Biochemist: What surface does this binder cover? The target is a hemerythrin domain-containing protein from Mycolicibacterium mengxianglii, and the design is a 63-residue minibinder.

Target sequence: MTATPADSTSSLVDLLTAQHHQITELFDLVLGSGPADRSPIFGELLRRLAMHESAEHVVVHPQARQLIEGRDDLLDELMAQEVSIKDAFGELDQLAIESDAFIEALTNIRELFTDHSRREESDEFPSLAMDSAEQRRLINAIDALSNLAASGSEEEFAHADLASGSPNRMVGPFAPLLDRARQFLEQPADE

Starting binder: MFFFDFLFYLSASDDDDVIEDFLKRIYKVMEKRGNIDEEDRKIIMAILRRNMRELRERYRKKR

Predicted structure:
Amino acid sequence: MTATPADSTSSLVDLLTAQHHQITELFDLVLGSGPADRSPIFGELLRRLAMHESAEHVVVHPQARQLIEGRDDLLDELMAQEVSIKDAFGELDQLAIESDAFIEALTNIRELFTDHSRREESDEFPSLAMDSAEQRRLINAIDALSNLAASGSEEEFAHADLASGSPNRMVGPFAPLLDRARQFLEQPADE
Amino acid sequence: MFFFDFLFYLSASDDDDVIEDFLKRIYKVMEKRGNIDEEDRKIIMAILRRNMRELRERYRKKR
């Protein structure tokens, strides 16, 4: 007996599904933009992916593993897909953003992301059945993680370090991730 | 991606300092927002700490 979609309309699943749609829209915007306009849109795509990927790795996948026994194979496959998408973006960095080769490669990455997100919505997200208090807590965790990923300007981190009186070692590793996204948003690549 | 650089850094750590520094930063974000009560913040921190430790172990085993 297939369980009814328990909490398939939950605010957690709605949030994650909306993130999938936002990222798909950004793929389409880059692919539909002229060569000179791609860089800021691509930077926003990378930023939204980083926020979403952090939420999946730290909150979503561990919760799915915990809620239903026997899901390790599925979650391992999902994470392997995420590695494949990461590797494909690595290959993309070698291509001029204004080139036809960049568009061709990004089109393939969009298909990888779409297949991956469709599988999460089909096979993982129904496993995220939990009461409203737990959903609220996980949504708040995702929001905090996303804000940290998005708000990592050097000025903000430097101010927080001065206020605390000690360097925060965790900020260092996270800051380069945010700096890469910020570089694409602030400096359109013409090269 | 960006987060995989962080996972590489996390997996190279021999102690929990990287995880605890990350968690302190998350806690400060939740505290600044002001709309998450202290009990929820503590529960979220426990969830995140467990998840980060499990993520580190999974990444180490695959490497």

Structural biologist: A mostly helical surface, with nonpolar patches among charged residues. The binder's first helix lies near target His57 and Lys86, its second covers Ala144, Leu145 and Leu148, and its third runs from Arg137 to Arg65. Every structure and binding verdict here is computed, not measured.

Biochemist: In the first trial, does the binder carrying p.Phe2Ala+p.Phe3Gly+p.Ile44Leu bind more tightly than the starting design, our incumbent?

Structural biologist: No, predicted binding is far weaker. Binder Phe2 covers target Leu46, Ala50, Leu177 and Ala181, and Phe3 covers Ser54, His57 and Val58. Their small replacements hold nothing steadily, Leu44 loses target Arg137, and the binder shifts. Lost nonpolar burial is a likely cause.

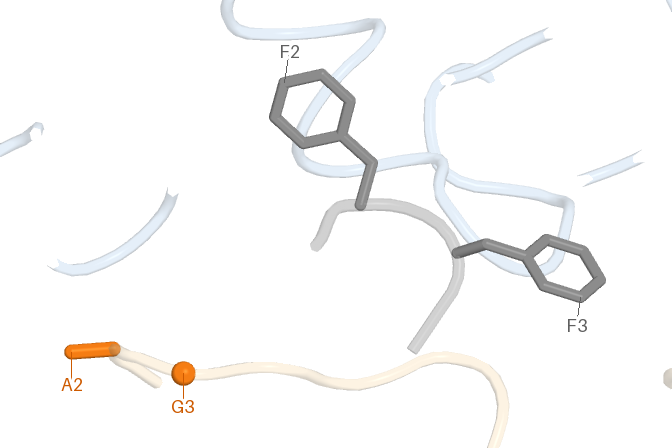
The p.Phe2Ala+p.Phe3Gly sites, old binder overlaid on the new pose, with old side chains gray, new ones orange and target residues blue, though none is near enough to draw here. Dashes in these pictures mark polar contacts in a single prediction; a bond that most other predictions lack is treated as absent in the text.

Biochemist: Is the effect of p.Met1Phe+p.Phe4Glu+p.Phe22Glu on affinity positive, negative or null?

Structural biologist: Negative, in the prediction. Glu4 forms a salt bridge with target Lys86 but gives up the ring's contacts with Glu53, His57, Glu82 and Val83. Glu22 only grazes target Leu148, and Phe1 keeps just Phe89. One ion pair probably cannot repay so much lost packing.

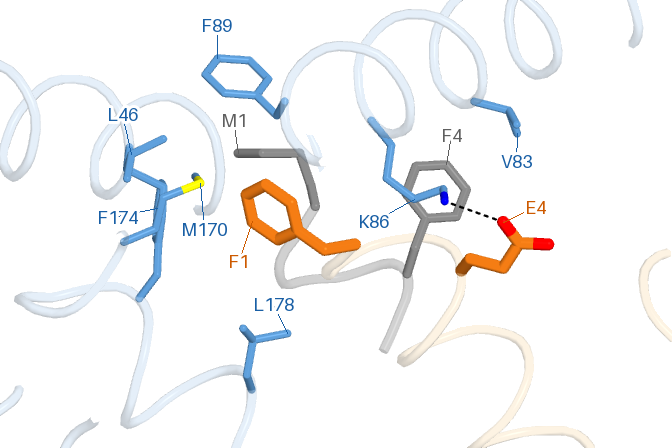
The p.Met1Phe+p.Phe4Glu sites with target Leu46, Val83, Lys86 and Phe89.

Biochemist: After p.Asp17His+p.Asp21Ser+p.Ile44Val, does the binder attach better?

Structural biologist: No, it is modelled to attach about as before. Position 17 loses its salt bridge to target Arg169, position 21 leaves Met170, and Val44 keeps Arg137 but not Ala141. These contacts seem dispensable, or new ones in the shifted pose compensate.

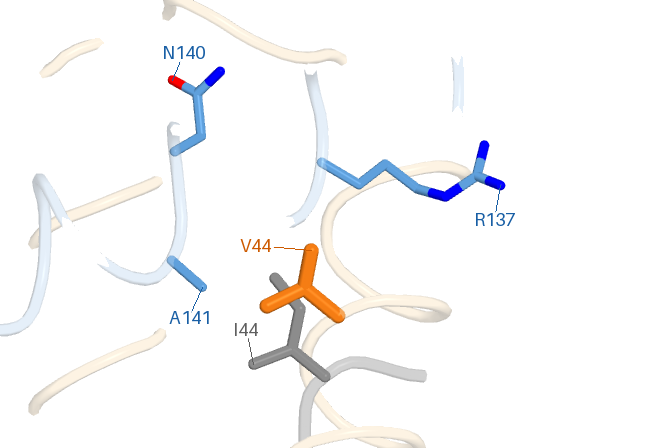
The p.Ile44Val site with target Arg137, Asn140 and Ala141.

Biochemist: Would you expect p.Phe3Tyr+p.Phe22Glu+p.Arg33Tyr to help engagement?

Structural biologist: No, I expect it to hinder engagement. Tyr3 adds a hydrogen bond to the backbone of target Glu53, but Tyr33 forfeits the salt bridge to Asp143, and Glu22 abandons Leu145 and Leu148. Both Glu22 variants fare worse, suggesting that this leucine patch wants a nonpolar partner.

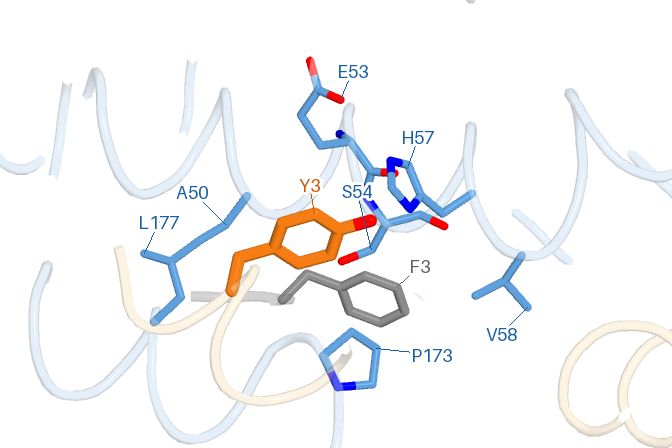
The p.Phe3Tyr site with target Glu53, Ser54, His57 and Pro173.

Biochemist: Does p.Ile19Asn+p.Asn51Phe+p.Leu55His bind more tightly than the incumbent?

Structural biologist: No, computed binding is much weaker, with no reliable placement of the binder. In the incumbent, Asn51 hydrogen-bonds to the backbone of target Val58, Leu55 rests against His57, and Ile19 has no stable target contact. The new side chains' contacts cannot be read.

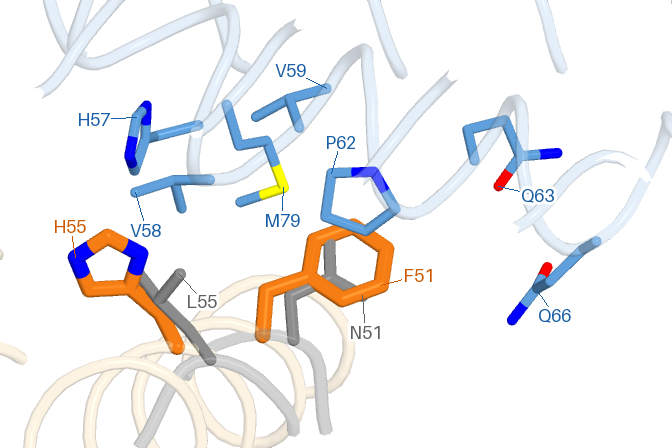
The p.Asn51Phe+p.Leu55His sites with target His57, Val58, Pro62 and Met79.

Biochemist: What is the effect of p.Val29Ile+p.Asn51Phe?

Structural biologist: Strongly negative, by prediction. The binder takes a different pose, with Ile29 leaving target Ala144 and Leu148 for Phe157. Phe51 touches target His57, Val58 and Pro62, but its ring cannot donate the hydrogen bond. Both Phe51 variants lose heavily, so I suspect Asn51 helps position the third helix.

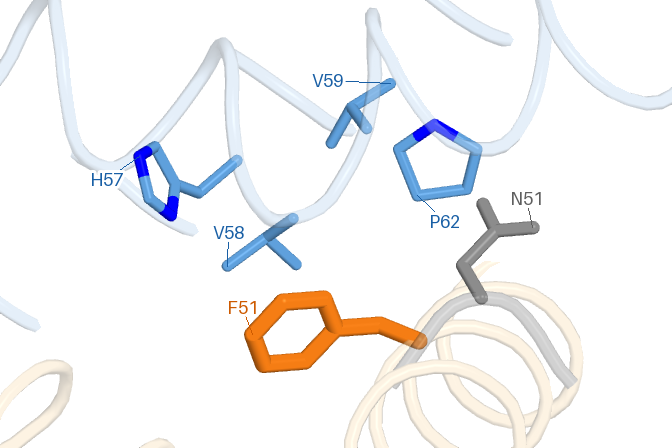
The p.Asn51Phe site with target His57, Val58, Val59 and Pro62.

Biochemist: Does the binder attach better after p.Phe3Tyr+p.Phe6Ser?

Structural biologist: No, predicted attachment is about the same. Tyr3 leaves the target's Ser54 patch and merely brushes Pro176, while Ser6 loses Met170. The contacts do not explain why this costs so little.

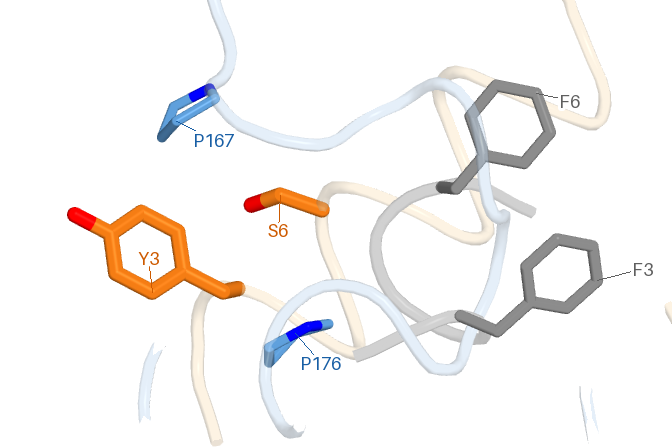
The p.Phe3Tyr+p.Phe6Ser sites, old binder overlaid on the new pose, with target Pro167 and Pro176.

Biochemist: Would you expect p.Phe4Tyr+p.Ile47Tyr+p.Lys62His to help?

Structural biologist: No, computed engagement seems unaffected. Tyr4 retains only target Lys86, and His62 loses a marginal contact with Asp76. Tyr47 keeps target Leu138 and adds hydrogen bonds to Gln63 and the Val59 backbone. Gains and losses may cancel.

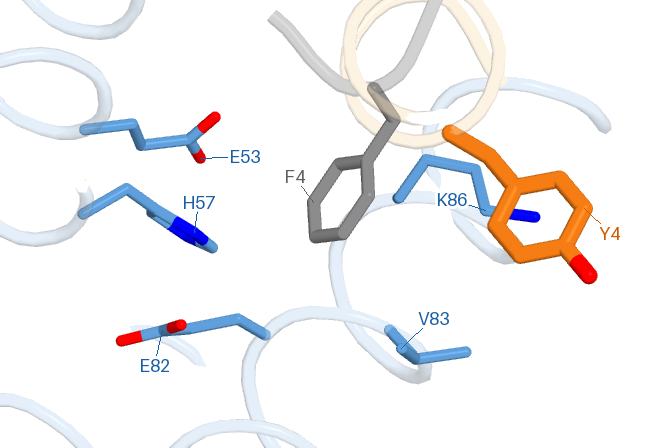
The p.Phe4Tyr site with target Glu53, His57, Glu82, Val83 and Lys86.

Biochemist: Does p.Phe4Val+p.Phe6Trp bind more tightly?

Structural biologist: No, predicted binding is essentially unchanged. Val4 still reaches target His57, Val83 and Lys86, while Trp6 trades Met170 for Gly172 and Pro173. Apparently a smaller nonpolar side chain can serve at position 4.

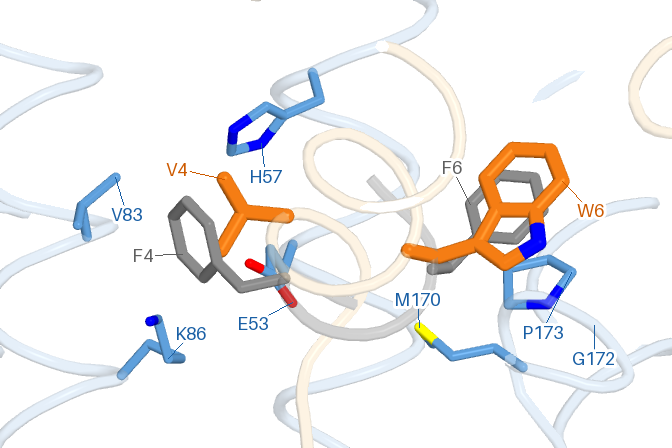
The p.Phe4Val+p.Phe6Trp sites with target His57, Val83, Lys86, Gly172 and Pro173.

Biochemist: Is p.Phe4Asn+p.Leu48Ala positive, negative or null?

Structural biologist: Markedly negative for predicted affinity. Asn4 holds none of the phenylalanine's partners, and Ala48 loses light contacts with target Val58, Val59 and Ala141. Variants with Tyr4 or Val4 hold level, whereas those with Glu4 or Asn4 fall, which points to a need for hydrophobic surface. Shortening Leu48 could also loosen the binder's own core.

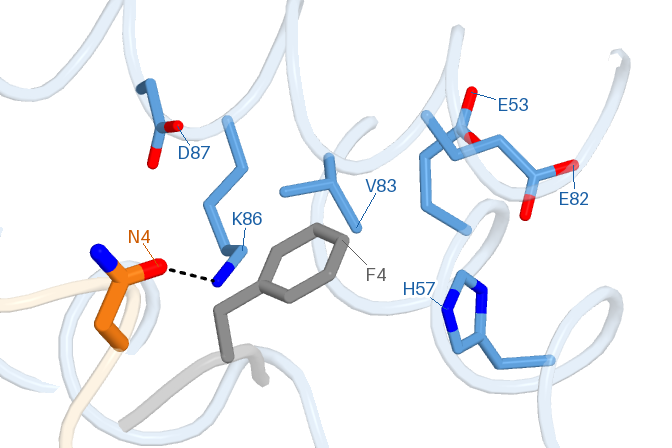
The p.Phe4Asn site with target Glu53, His57, Glu82, Val83 and Lys86.

Biochemist: After p.Phe6Leu+p.Leu7Val+p.Val18Phe, does it attach better?

Structural biologist: Yes, it is predicted to attach better, and it becomes the incumbent. Positions 6 and 18 both leave target Met170: Leu6 meets Ala181, and Phe18 meets Arg182 and Leu185. Position 7 goes from grazing target His57 to contacting Ser54, and the shift brings binder Phe3 against Leu145 and Ala149. The nonpolar surfaces probably fit better, though no single mutation can claim the credit.

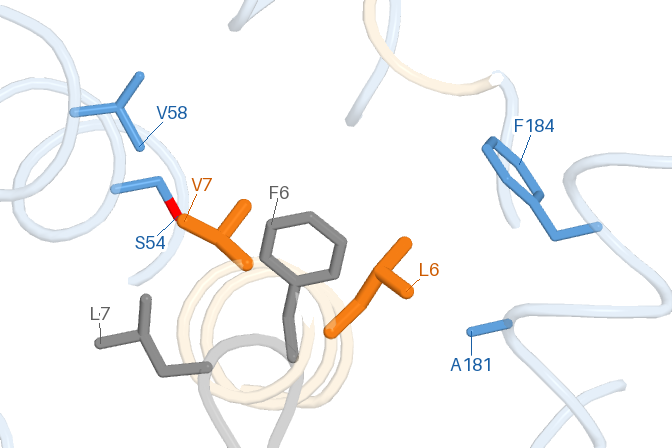
The p.Phe6Leu+p.Leu7Val sites, old binder overlaid on the new pose, with target Ser54, Val58, Ala181 and Phe184.

Biochemist: On that background, would you expect p.Phe8Leu+p.Tyr9Ala to help?

Structural biologist: Yes, it should help, according to the prediction, and both mutations are carried forward. Leu8 keeps target Val83 and Lys86 and adds His57. Tyr9 only skims target Leu178 and Ala181, whereas Ala9 nestles against Ala181, Phe184 and Leu185. Smaller side chains may let the helix sit closer.

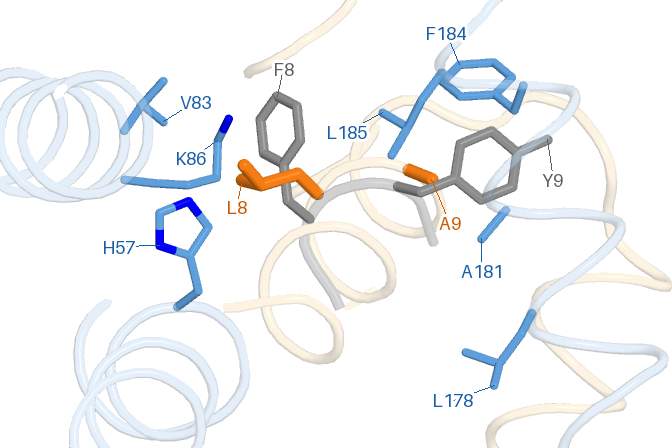
The p.Phe8Leu+p.Tyr9Ala sites with target His57, Val83, Lys86, Ala181, Phe184 and Leu185.

Biochemist: Does p.Phe3Leu+p.Arg25Ala bind more tightly than this incumbent?

Structural biologist: No, modelled binding is essentially unchanged. Leu3 keeps target Ser54 and Leu145, exchanging Leu148 and Ala149 for Met51 and Phe174. Ala25 loses target Leu148, Leu177 and the hydrogen bond to the Pro173 backbone. Leucine seems an adequate nonpolar substitute, and Arg25 looks nonessential.

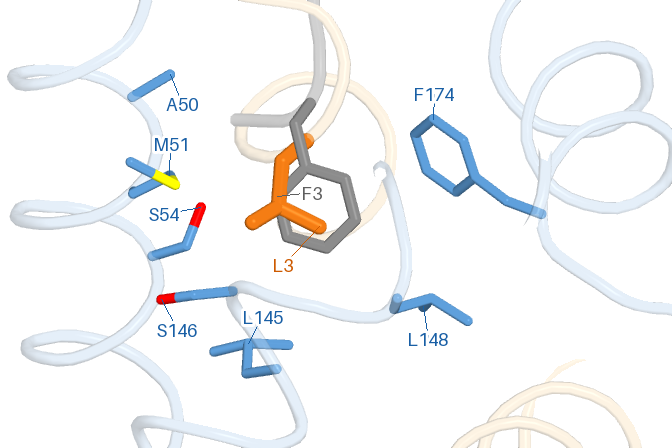
The p.Phe3Leu site with target Met51, Ser54, Leu145 and Phe174.

Biochemist: What is the effect of p.Leu8Ala+p.Leu55Ile?

Structural biologist: Negative, as computed. Ala8 leaves target His57, Val83 and Lys86 for Leu185, and Ile55 keeps Val58 but loses His57 and Met79. As the pose shifts, binder Phe3 also leaves target Leu145 and Leu148. Both leucines plausibly have the reach needed to flank His57.

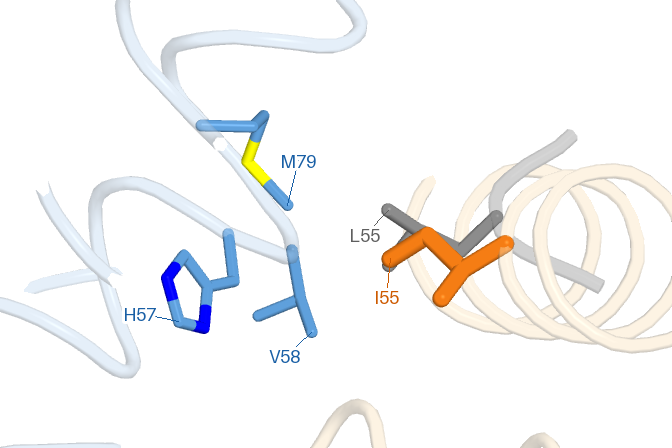
The p.Leu55Ile site with target His57, Val58 and Met79.

Biochemist: Does it attach better after p.Met30Ala+p.Met52Glu?

Structural biologist: No, it is predicted to attach far less well, and no pose is trustworthy. In the incumbent, Met30 touches target Ala144 and Met52 touches Val58. Shrinking one and charging the other might disrupt the interface or the binder's fold.

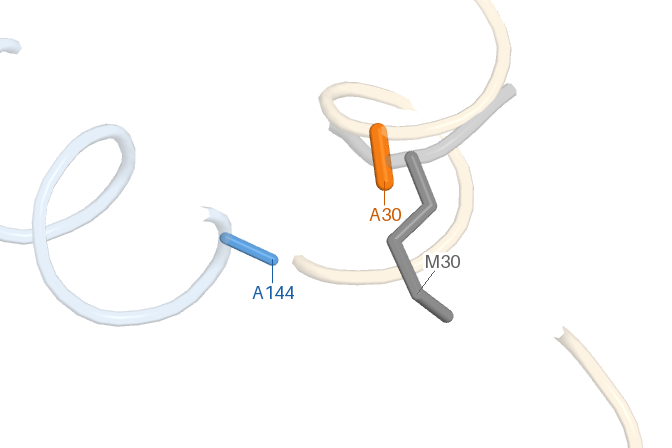
The p.Met30Ala site, variant overlaid on the earlier pose, with target Ala144.

Biochemist: Would you expect p.Phe2Gly+p.Ile26Val+p.Lys61Arg to help?

Structural biologist: No, predicted engagement seems unaffected. By now Phe2 contacts only target Glu156, so glycine, which grazes Leu178, has little to lose. Position 26 still brushes target Ala144, Leu145 and Leu148, and position 61 has no lasting contact either way. Phe2's value probably depends on the pose.

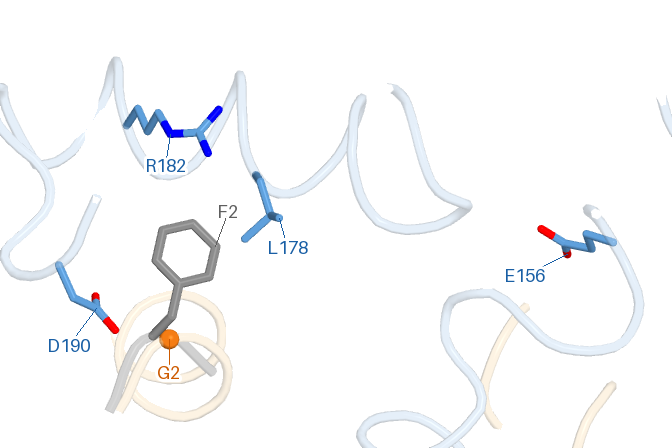
The p.Phe2Gly site with target Glu156, Leu178, Arg182 and Asp190.

Biochemist: Does p.Phe3Arg+p.Ala9Ser+p.Phe18Glu bind more tightly?

Structural biologist: No, predicted binding is far weaker. None of the new residues holds the target steadily. Position 3 loses target Ser54, Leu145, Leu148 and Ala149; position 9 loses Ala181, Phe184 and Leu185; position 18 loses Leu177, Arg180 and Ala181. Polar groups are costly to remove from water and presumably suit these largely nonpolar patches poorly.

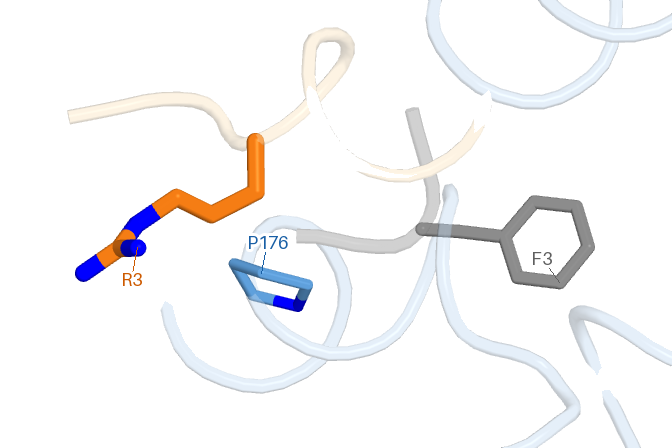
The p.Phe3Arg site, old binder overlaid on the new pose, with target Pro176.

Biochemist: Which design comes out best overall?

Structural biologist: The one carrying p.Phe6Leu+p.Leu7Val+p.Phe8Leu+p.Tyr9Ala+p.Val18Phe. It is predicted to bind better than the start, with a confidently modelled interface.

Final binder: MFFFDLVLALSASDDDDFIEDFLKRIYKVMEKRGNIDEEDRKIIMAILRRNMRELRERYRKKR

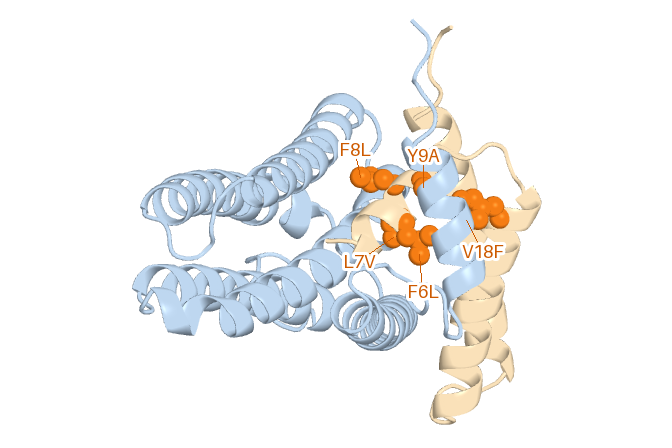
The whole final complex, target pale blue and binder pale orange, with side chains that differ from the start as orange spheres.

Biochemist: So what does this target want from a binder?

Structural biologist: The predictions favor a closely fitted nonpolar first helix, although every trial combines mutations, so individual preferences are inferences. Position 3 takes phenylalanine or leucine against target Ser54 and Leu145. Position 4 wants hydrophobic surface between target His57 and Lys86, with binder Leu8 alongside and Val7 against target Val58. Binder Leu6, Ala9 and Phe18 cover the target helix from Leu177 to Leu185, and Phe22 covers Leu145 and Leu148.

Along the third helix, they favor keeping Asn51 for its hydrogen bond to the target's Val58 backbone, with Met52 and Leu55 nearby. Salt bridges persist from binder Arg33 to target Asp143, Asp40 to Arg136 and Arg137, and Arg58 to Asp72 and Asp76, though their individual worth is unresolved.

They disfavor glycine or arginine at binder position 3, glutamate or asparagine at 4, glutamate at 18, 22 or 52, and phenylalanine at 51. Size should match the site: the best design pairs a large ring at 18 with a small alanine at 9.